# Reading a minibinder interface on a Pif1-like 2B domain protein

A phenylalanine on a short target helix anchors this site, with side chains from two binder helices gathered around its ring. The target is a DNA helicase Pif1-like 2B domain-containing protein from Plakobranchidae, and its partner is a 67-residue minibinder. Nothing here has been made or tested; the structures and binding effects are all computed.

Target sequence: MTYTSINRMVDDGQSVQFPVEFLNSIEISGLPPHCLQLKTGMPVMLMRSLKPPELINGTRCIVVSCTPNVAEVEIAAGAYKGQRHFIPRIPLEPFDTQLPFNFQRRQLPLRPCFGMTINN

Starting binder: SPERERLYKAALELAKKLYKNGITFKKAGKQIKTIMSKLKKDQGFTQRQVIRIMYFIFKIMIELENQ

Backbone model:
């Protein structure tokens, strides 16, 4: 399942409306990708706190199922291991950027998390 | 800043070349992946630097088209 983000300028006081293709192309560490590819069994990491204490920034999950607008994940470690949650698109802004403009990306707040050593 | 000046100079050179070749603001947007890939390959810019260069390119191209 591929989840494409929806991007827009946040500050309409700019004299230039940048092409949507440009906003889509932005890939920085604080944002999920424009094209997020998920499949069942994939390890992922939550990039924003959605529902503390279970769903916080950095929570590691396994993808359980994918629908066009929502992914179901299972918490992979810790006190809440095995709990299943639905993860929707949310509005995201970069936390800390050196960009001279602001924009909003609507995307699932997940990124792939391959090859990590599990710290117990 | 010296880095900002370097990025702006690269953006200006490329924007003028695109404009001379008849590439409009809209067409440059549709070719974004190609333009960004060339910036990385030809000049060794990081992803953040390429994004900043593209920001400058679009601002310059709009100014050139409005003349």
């Amino acid at each position: 399942m591929t989840y494409t983000s929806i991007n827009r300028m946040v500050d309409d006081g700019q004299s230039v409306q940048f092409p949507v293709e440009f906003l889509n192309s932005i890939e920085i560490s604080g944002l999920p990708p424009h094209c997020l590819q998920l499949k069942t069994g994939m390890p992922v990491m939550l990039m924003r706190s959605l529902k503390p204490p279970e769903l916080i920034n950095g929570t590691r999950c396994i993808v359980v199922s994918c629908t066009p607008n929502v992914a179901e994940v299972e918490i992979a470690a810790g006190a809440y291991k095995g709990q299943r949650h639905f993860i929707p698109r949310i509005p995201l802004e970069p936390f800390d950027t050196q960009l001279p403009f602001n924009f909003q990306r609507r995307q699932l707040p997940l990124r792939p998390c391959f090859g990590m050593t599990i710290n117990n | 800043s010296p880095e900002r000046e370097r990025l702006y100079k690269a953006a200006l050179e490329l924007a003028k070349k695109l404009y001379k070749n008849g590439i409009t603001f809209k067409k440059a947007g549709k070719q974004i992946k190609t333009i960004m890939s060339k910036l990385k390959k030809d000049q060794g810019f990081t992803q953040r630097q390429v994004i900043r260069i593209m920001y400058f390119i679009f601002k310059i191209m709009i100014e050139l088209e409005n003349q």

That phenylalanine is Phe22. Together with Val16, Phe18, Pro19, Ile26, Leu99, Pro100 and Phe101, it forms a hydrophobic surface on the target. The binder meets the site with Phe25, Ile32 and Met36 from helix 2, and Ile51, Met54, Tyr55 and Phe58 from helix 3. Each variant below is compared with the working design, meaning the best sequence up to that point.

## 1. Y55N

If you make Y55N in this binder, predicted binding goes down sharply. Tyr55, on helix 3, lies against the target's Phe18, Pro100 and Phe101, whereas the asparagine variant has no reliable docked arrangement. A small polar amide probably cannot cover those rings as tyrosine does.

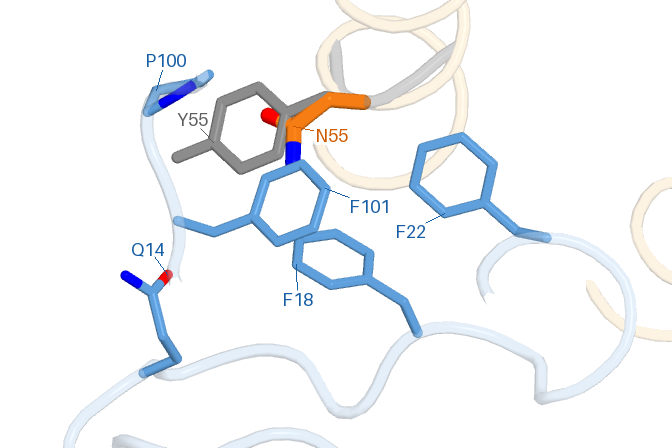
Y55N overlaid on the earlier pose, with the old side chain gray, the new one orange, and target residues including Phe18, Pro100 and Phe101 blue. These views use one predicted model apiece and draw its polar contacts as dashes; the description keeps to bonds found in a majority of the models.

## 2. F58M

The modelled interaction between the target and the F58M variant suffers. Binder Phe58, a turn further along helix 3, nestles among target Phe18, Pro19 and Phe22. With methionine, the binder's placement becomes uncertain, suggesting that a flexible hydrophobic chain is a poor stand-in for a flat ring.

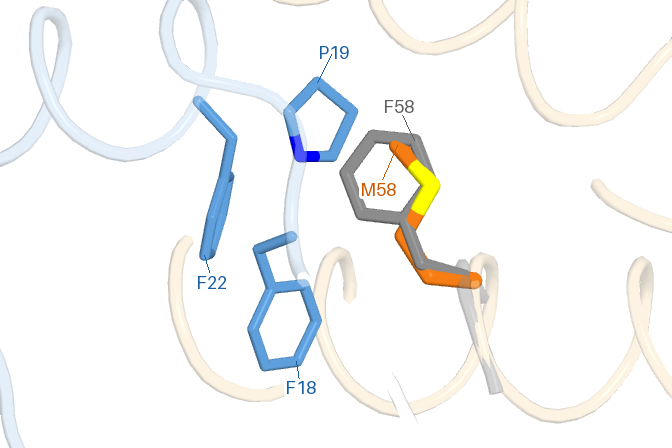
F58M beside target Phe18, Pro19 and Phe22.

## 3. F58V

Looking at F58V, the computed binding verdict is strongly unfavorable. No dependable complex emerges. Valine is short and branches near the backbone, so it likely cannot span the target's Phe18, Pro19 and Phe22 as phenylalanine does.

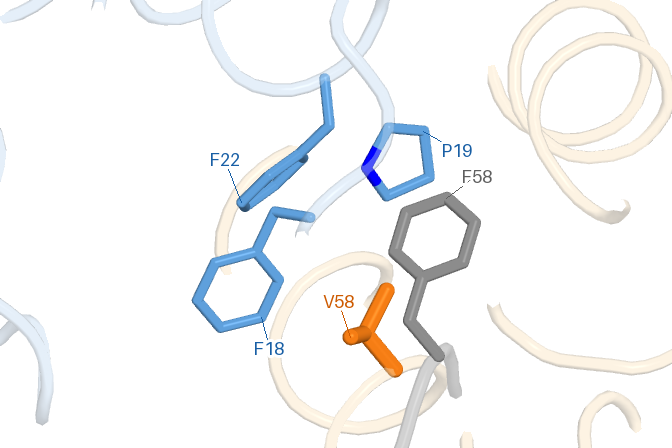
F58V with target Phe18, Pro19 and Phe22.

## 4. Y55M

Make Y55M, and binding is expected to go down. The penalty is smaller than with asparagine, perhaps because methionine retains some nonpolar bulk to offer target Phe18, Pro100 and Phe101. The variant's geometry is too uncertain to confirm that.

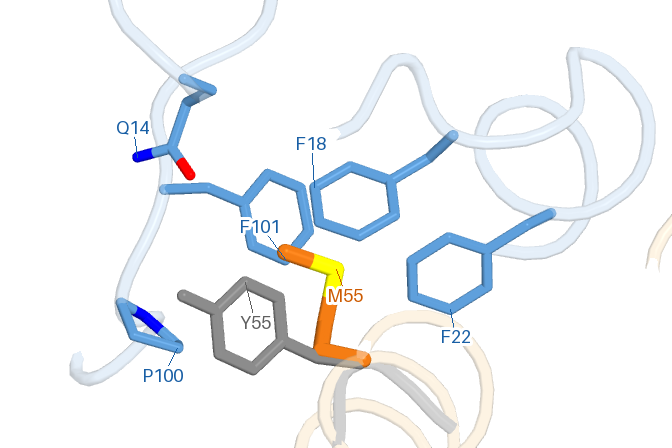
Y55M overlaid on the earlier pose, near target Phe18, Pro100 and Phe101.

## 5. F58S

The predicted interaction suffers in the F58S variant. Serine removes the ring that meets target Phe18, Pro19 and Phe22, and the binder again lacks a clear placement. The contacts do not explain why it costs less than valine, but every replacement tried here points to a preference for phenylalanine.

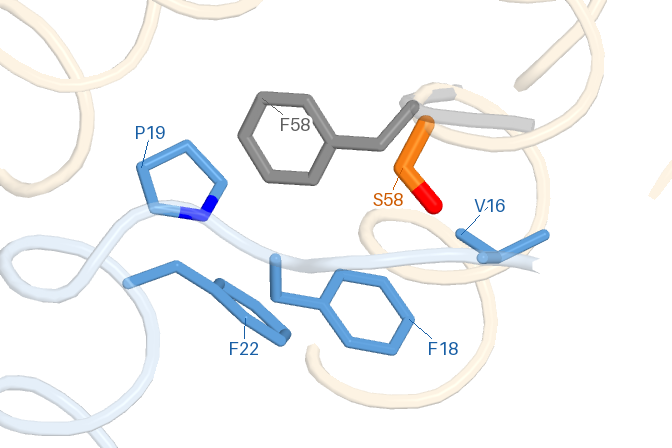
F58S among target Val16, Phe18, Pro19 and Phe22.

## 6. M36W

For M36W, the modelled verdict is unfavorable. Met36, on binder helix 2, rests against target Ser25, while the tryptophan variant cannot be positioned with confidence. The rigid indole may be too bulky for this spot. The starting sequence remains the working design.

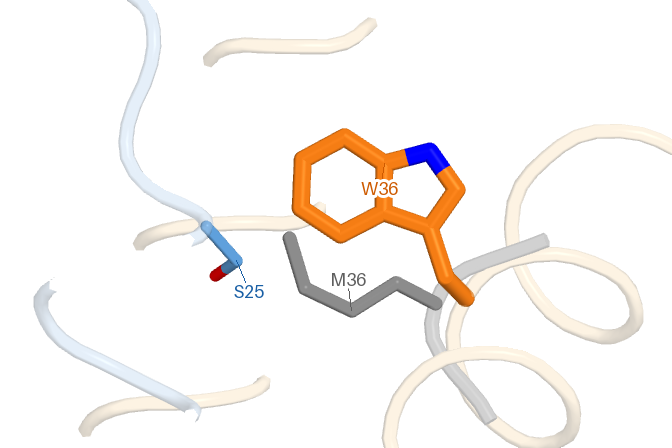
M36W next to target Ser25.

## 7. I62H

If you make I62H, predicted binding goes up a great deal. Ile62, on helix 3, only grazes target Val16, while histidine settles against it. Elsewhere, binder Lys30 gains a salt bridge to target Glu21. The flat, partly polar ring may suit the rim of the hydrophobic patch, although its packing and the distant bridge cannot be weighed separately here. I62H enters the working design.

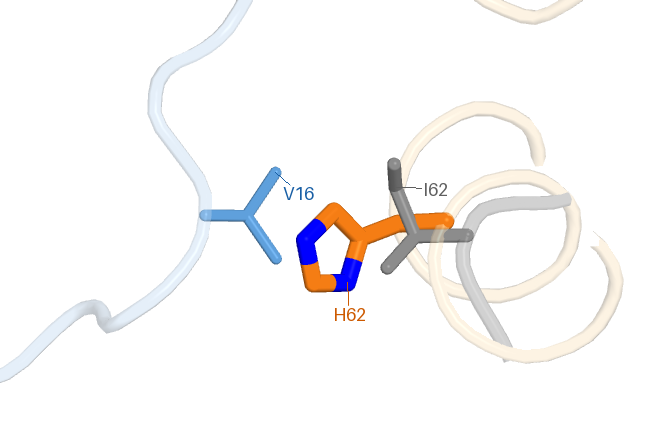
I62H next to target Val16.

## 8. Y55K

The computed interaction with the Y55K variant suffers badly. In the current working design, Tyr55 hydrogen-bonds to and leans on target Gln14, besides contacting Phe18, Pro100 and Phe101. Lysine yields no trustworthy bound structure, plausibly because it brings a charge onto a mostly nonpolar surface. Tyrosine stays.

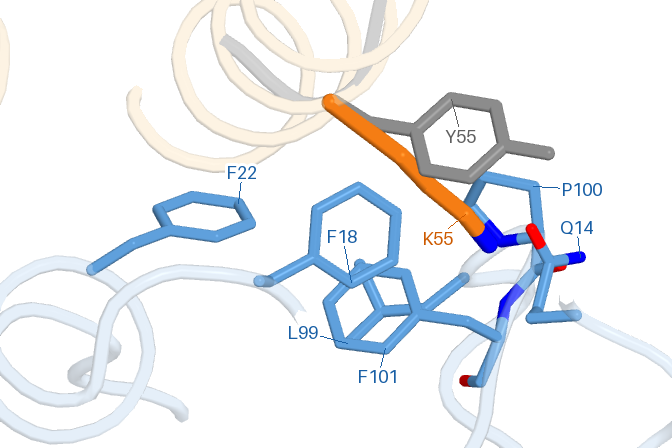
Y55K overlaid on the earlier pose, near target Gln14, Phe18, Pro100 and Phe101.

## 9. F25K

Looking at F25K, the predicted verdict is favorable. Binder Phe25, on helix 2, makes nonpolar contact with target Val16 and Pro19. Lysine keeps the Pro19 contact, lies along Gln17, and hydrogen-bonds to the backbone of Val16 and Gln17.

Its hydrocarbon stem can still pack while its amino group donates to carbonyl oxygens, something phenylalanine cannot do. That combination probably explains the gain, and F25K is carried forward.

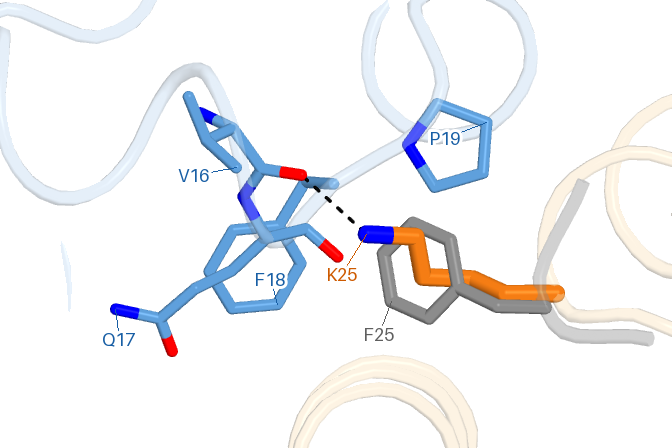
F25K with target Val16, Gln17, Phe18 and Pro19.

## 10. R52V

Introduce R52V, and modelled binding goes up. Arg52, on helix 3, merely brushes target Leu99 and Pro100, whereas valine sits against Pro100. A compact hydrophobic group seems a better match for this nonpolar loop than a long charged one. R52V joins I62H and F25K in the working design.

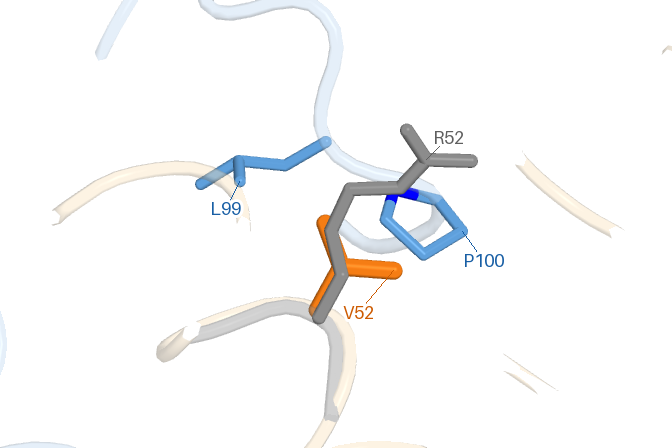
R52V beside target Leu99 and Pro100.

## 11. H62W

The predicted interaction is essentially unaffected by H62W. Binder His62 now touches target Val16 and Gln17. Tryptophan keeps only Gln17, and binder Lys25 loses its hydrogen bond to that residue's backbone. The larger ring may offset those losses, but it offers no net advantage, so histidine stays.

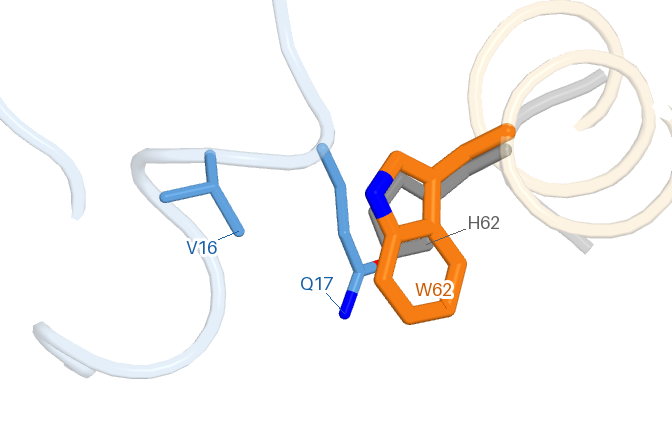
H62W beside target Val16 and Gln17.

## 12. Y55K

For Y55K in the updated working design, the computed verdict is strongly unfavorable. This time there are contacts to inspect: lysine still reaches target Phe18, Pro100 and Phe101, but loses tyrosine's contact with Phe22.

The disturbance also spreads. Binder Lys25 gives up its hydrogen bond to target Val16 and its packing against Gln17, while binder Lys59 shifts from target Phe18 to Val16. Touching most of the same neighbors apparently does not reproduce the fit of an aromatic ring, and Tyr55 is kept.

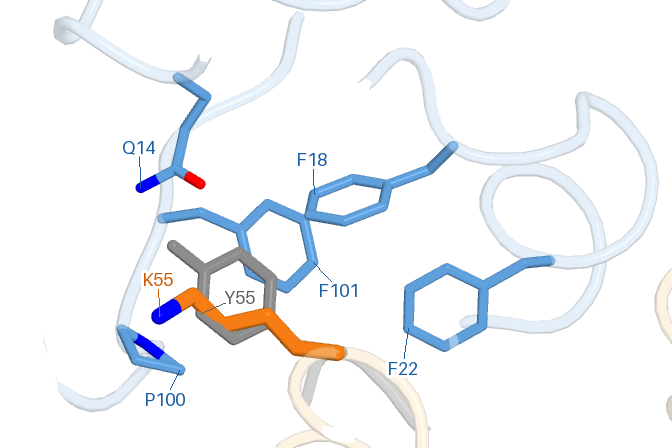
Y55K among target Gln14, Phe18, Phe22, Pro100 and Phe101.

## 13. I32H

If you make I32H, expected binding falls steeply. At this helix 2 position, both side chains contact target Glu21, Phe22 and Ser25, so the differences lie elsewhere. Binder Ile51 loses target Leu99 and binder Tyr55 loses Phe22, although binder Arg48 picks up target Gln98. A polar ring beside Phe22 may nudge helix 3 out of its seat. The substitution is dropped.

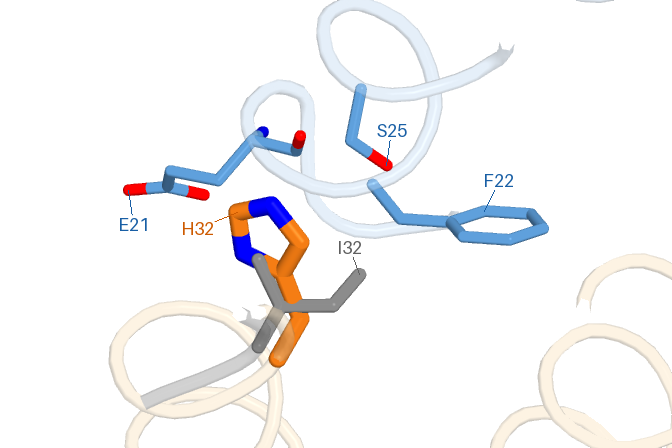
I32H with target Glu21, Phe22 and Ser25.

## 14. I32V

The modelled interaction with the I32V variant is about unchanged. Valine holds on to target Glu21 and Phe22 but no longer reaches Ser25. Set beside the histidine result, this suggests that aliphatic character matters more here than the Ser25 contact. The working design retains Ile32.

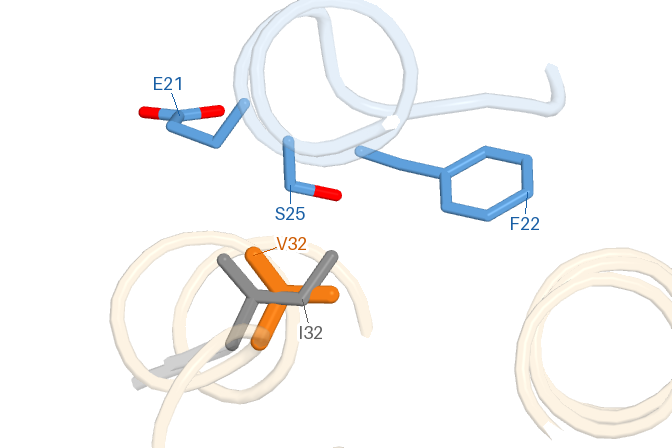
I32V with target Glu21, Phe22 and Ser25.

## 15. K30H

Looking at K30H, the predicted verdict is neutral. Despite its earlier salt bridge, Lys30 on binder helix 2 makes only glancing contact with target Glu21 in this working design. Histidine forms a hydrogen bond to that glutamate, but competition from water may leave it worth little. Lysine stays.

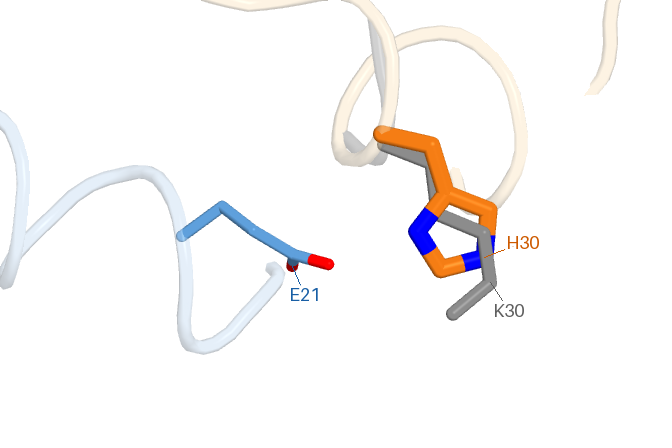
K30H next to target Glu21.

## 16. K30Y

Make K30Y, and computed binding stays roughly put. Tyrosine lies against target Glu21, which lysine scarcely reaches. Since neither packing nor hydrogen bonding pays off here, the position looks peripheral, and the substitution is not kept.

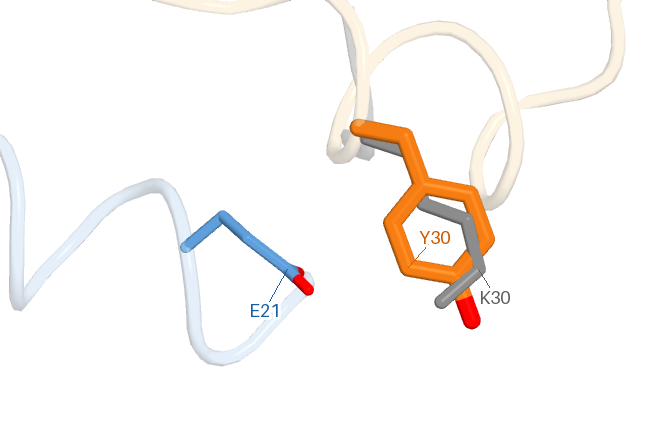
K30Y next to target Glu21.

## 17. M36T

The predicted interaction is largely unaffected in the M36T variant. Binder Met36 by now only skims target Ser25, and threonine makes no persistent target contact. The position seems to contribute little, though the earlier tryptophan result suggests a limit on size. Met36 remains.

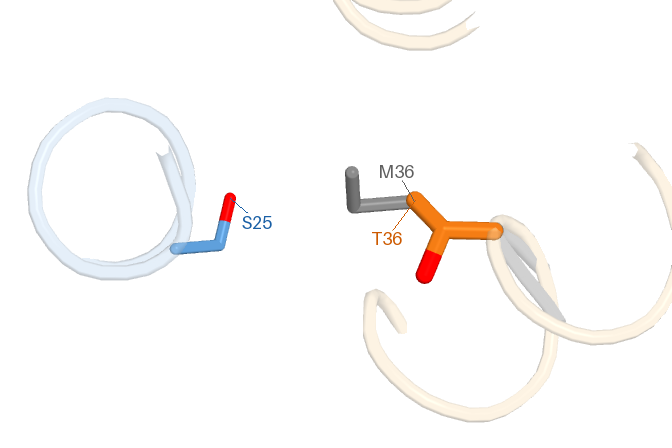
M36T next to target Ser25.

## What this target wants from a binder

The best design of the series carries F25K, R52V and I62H. It is predicted to bind far better than the start, and its interface is modelled with confidence.

Final binder: SPERERLYKAALELAKKLYKNGITKKKAGKQIKTIMSKLKKDQGFTQRQVIVIMYFIFKIMHELENQ

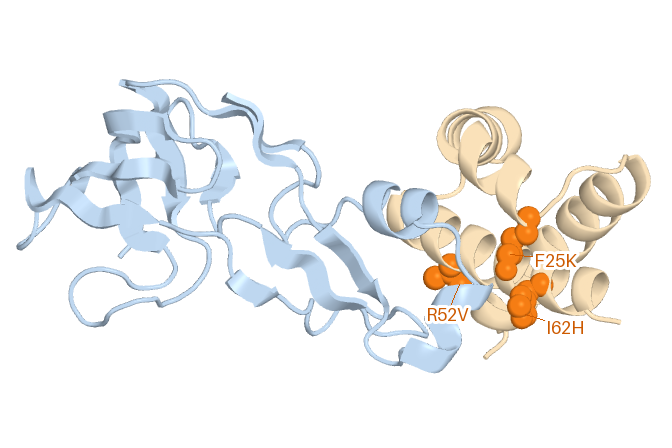
The whole final complex, with the target pale blue, the binder pale orange, and the substituted side chains Lys25, Val52 and His62 as orange spheres.

The predictions favor an aromatic center, with binder Tyr55 and Phe58 together covering target Phe18, Pro19, Phe22, Pro100 and Phe101. Around it they favor aliphatic side chains: isoleucine or valine at binder position 32 against Phe22, and valine at 52 against Pro100. Binder Ile51 and Met54 also contact Phe22, and Lys59 meets Phe18, but no variant probes their preferences.

At the rim formed by target Val16 and Gln17, the models prefer polar side chains that can also pack. Lysine at binder position 25 supplies backbone hydrogen bonds, and a ring suits position 62, where histidine and tryptophan fare similarly. Binder positions 30 and 36 allow some latitude.

The changes to avoid, by these predictions, are nonaromatic replacements at binder positions 55 and 58, histidine at 32, and a group as bulky as tryptophan at 36.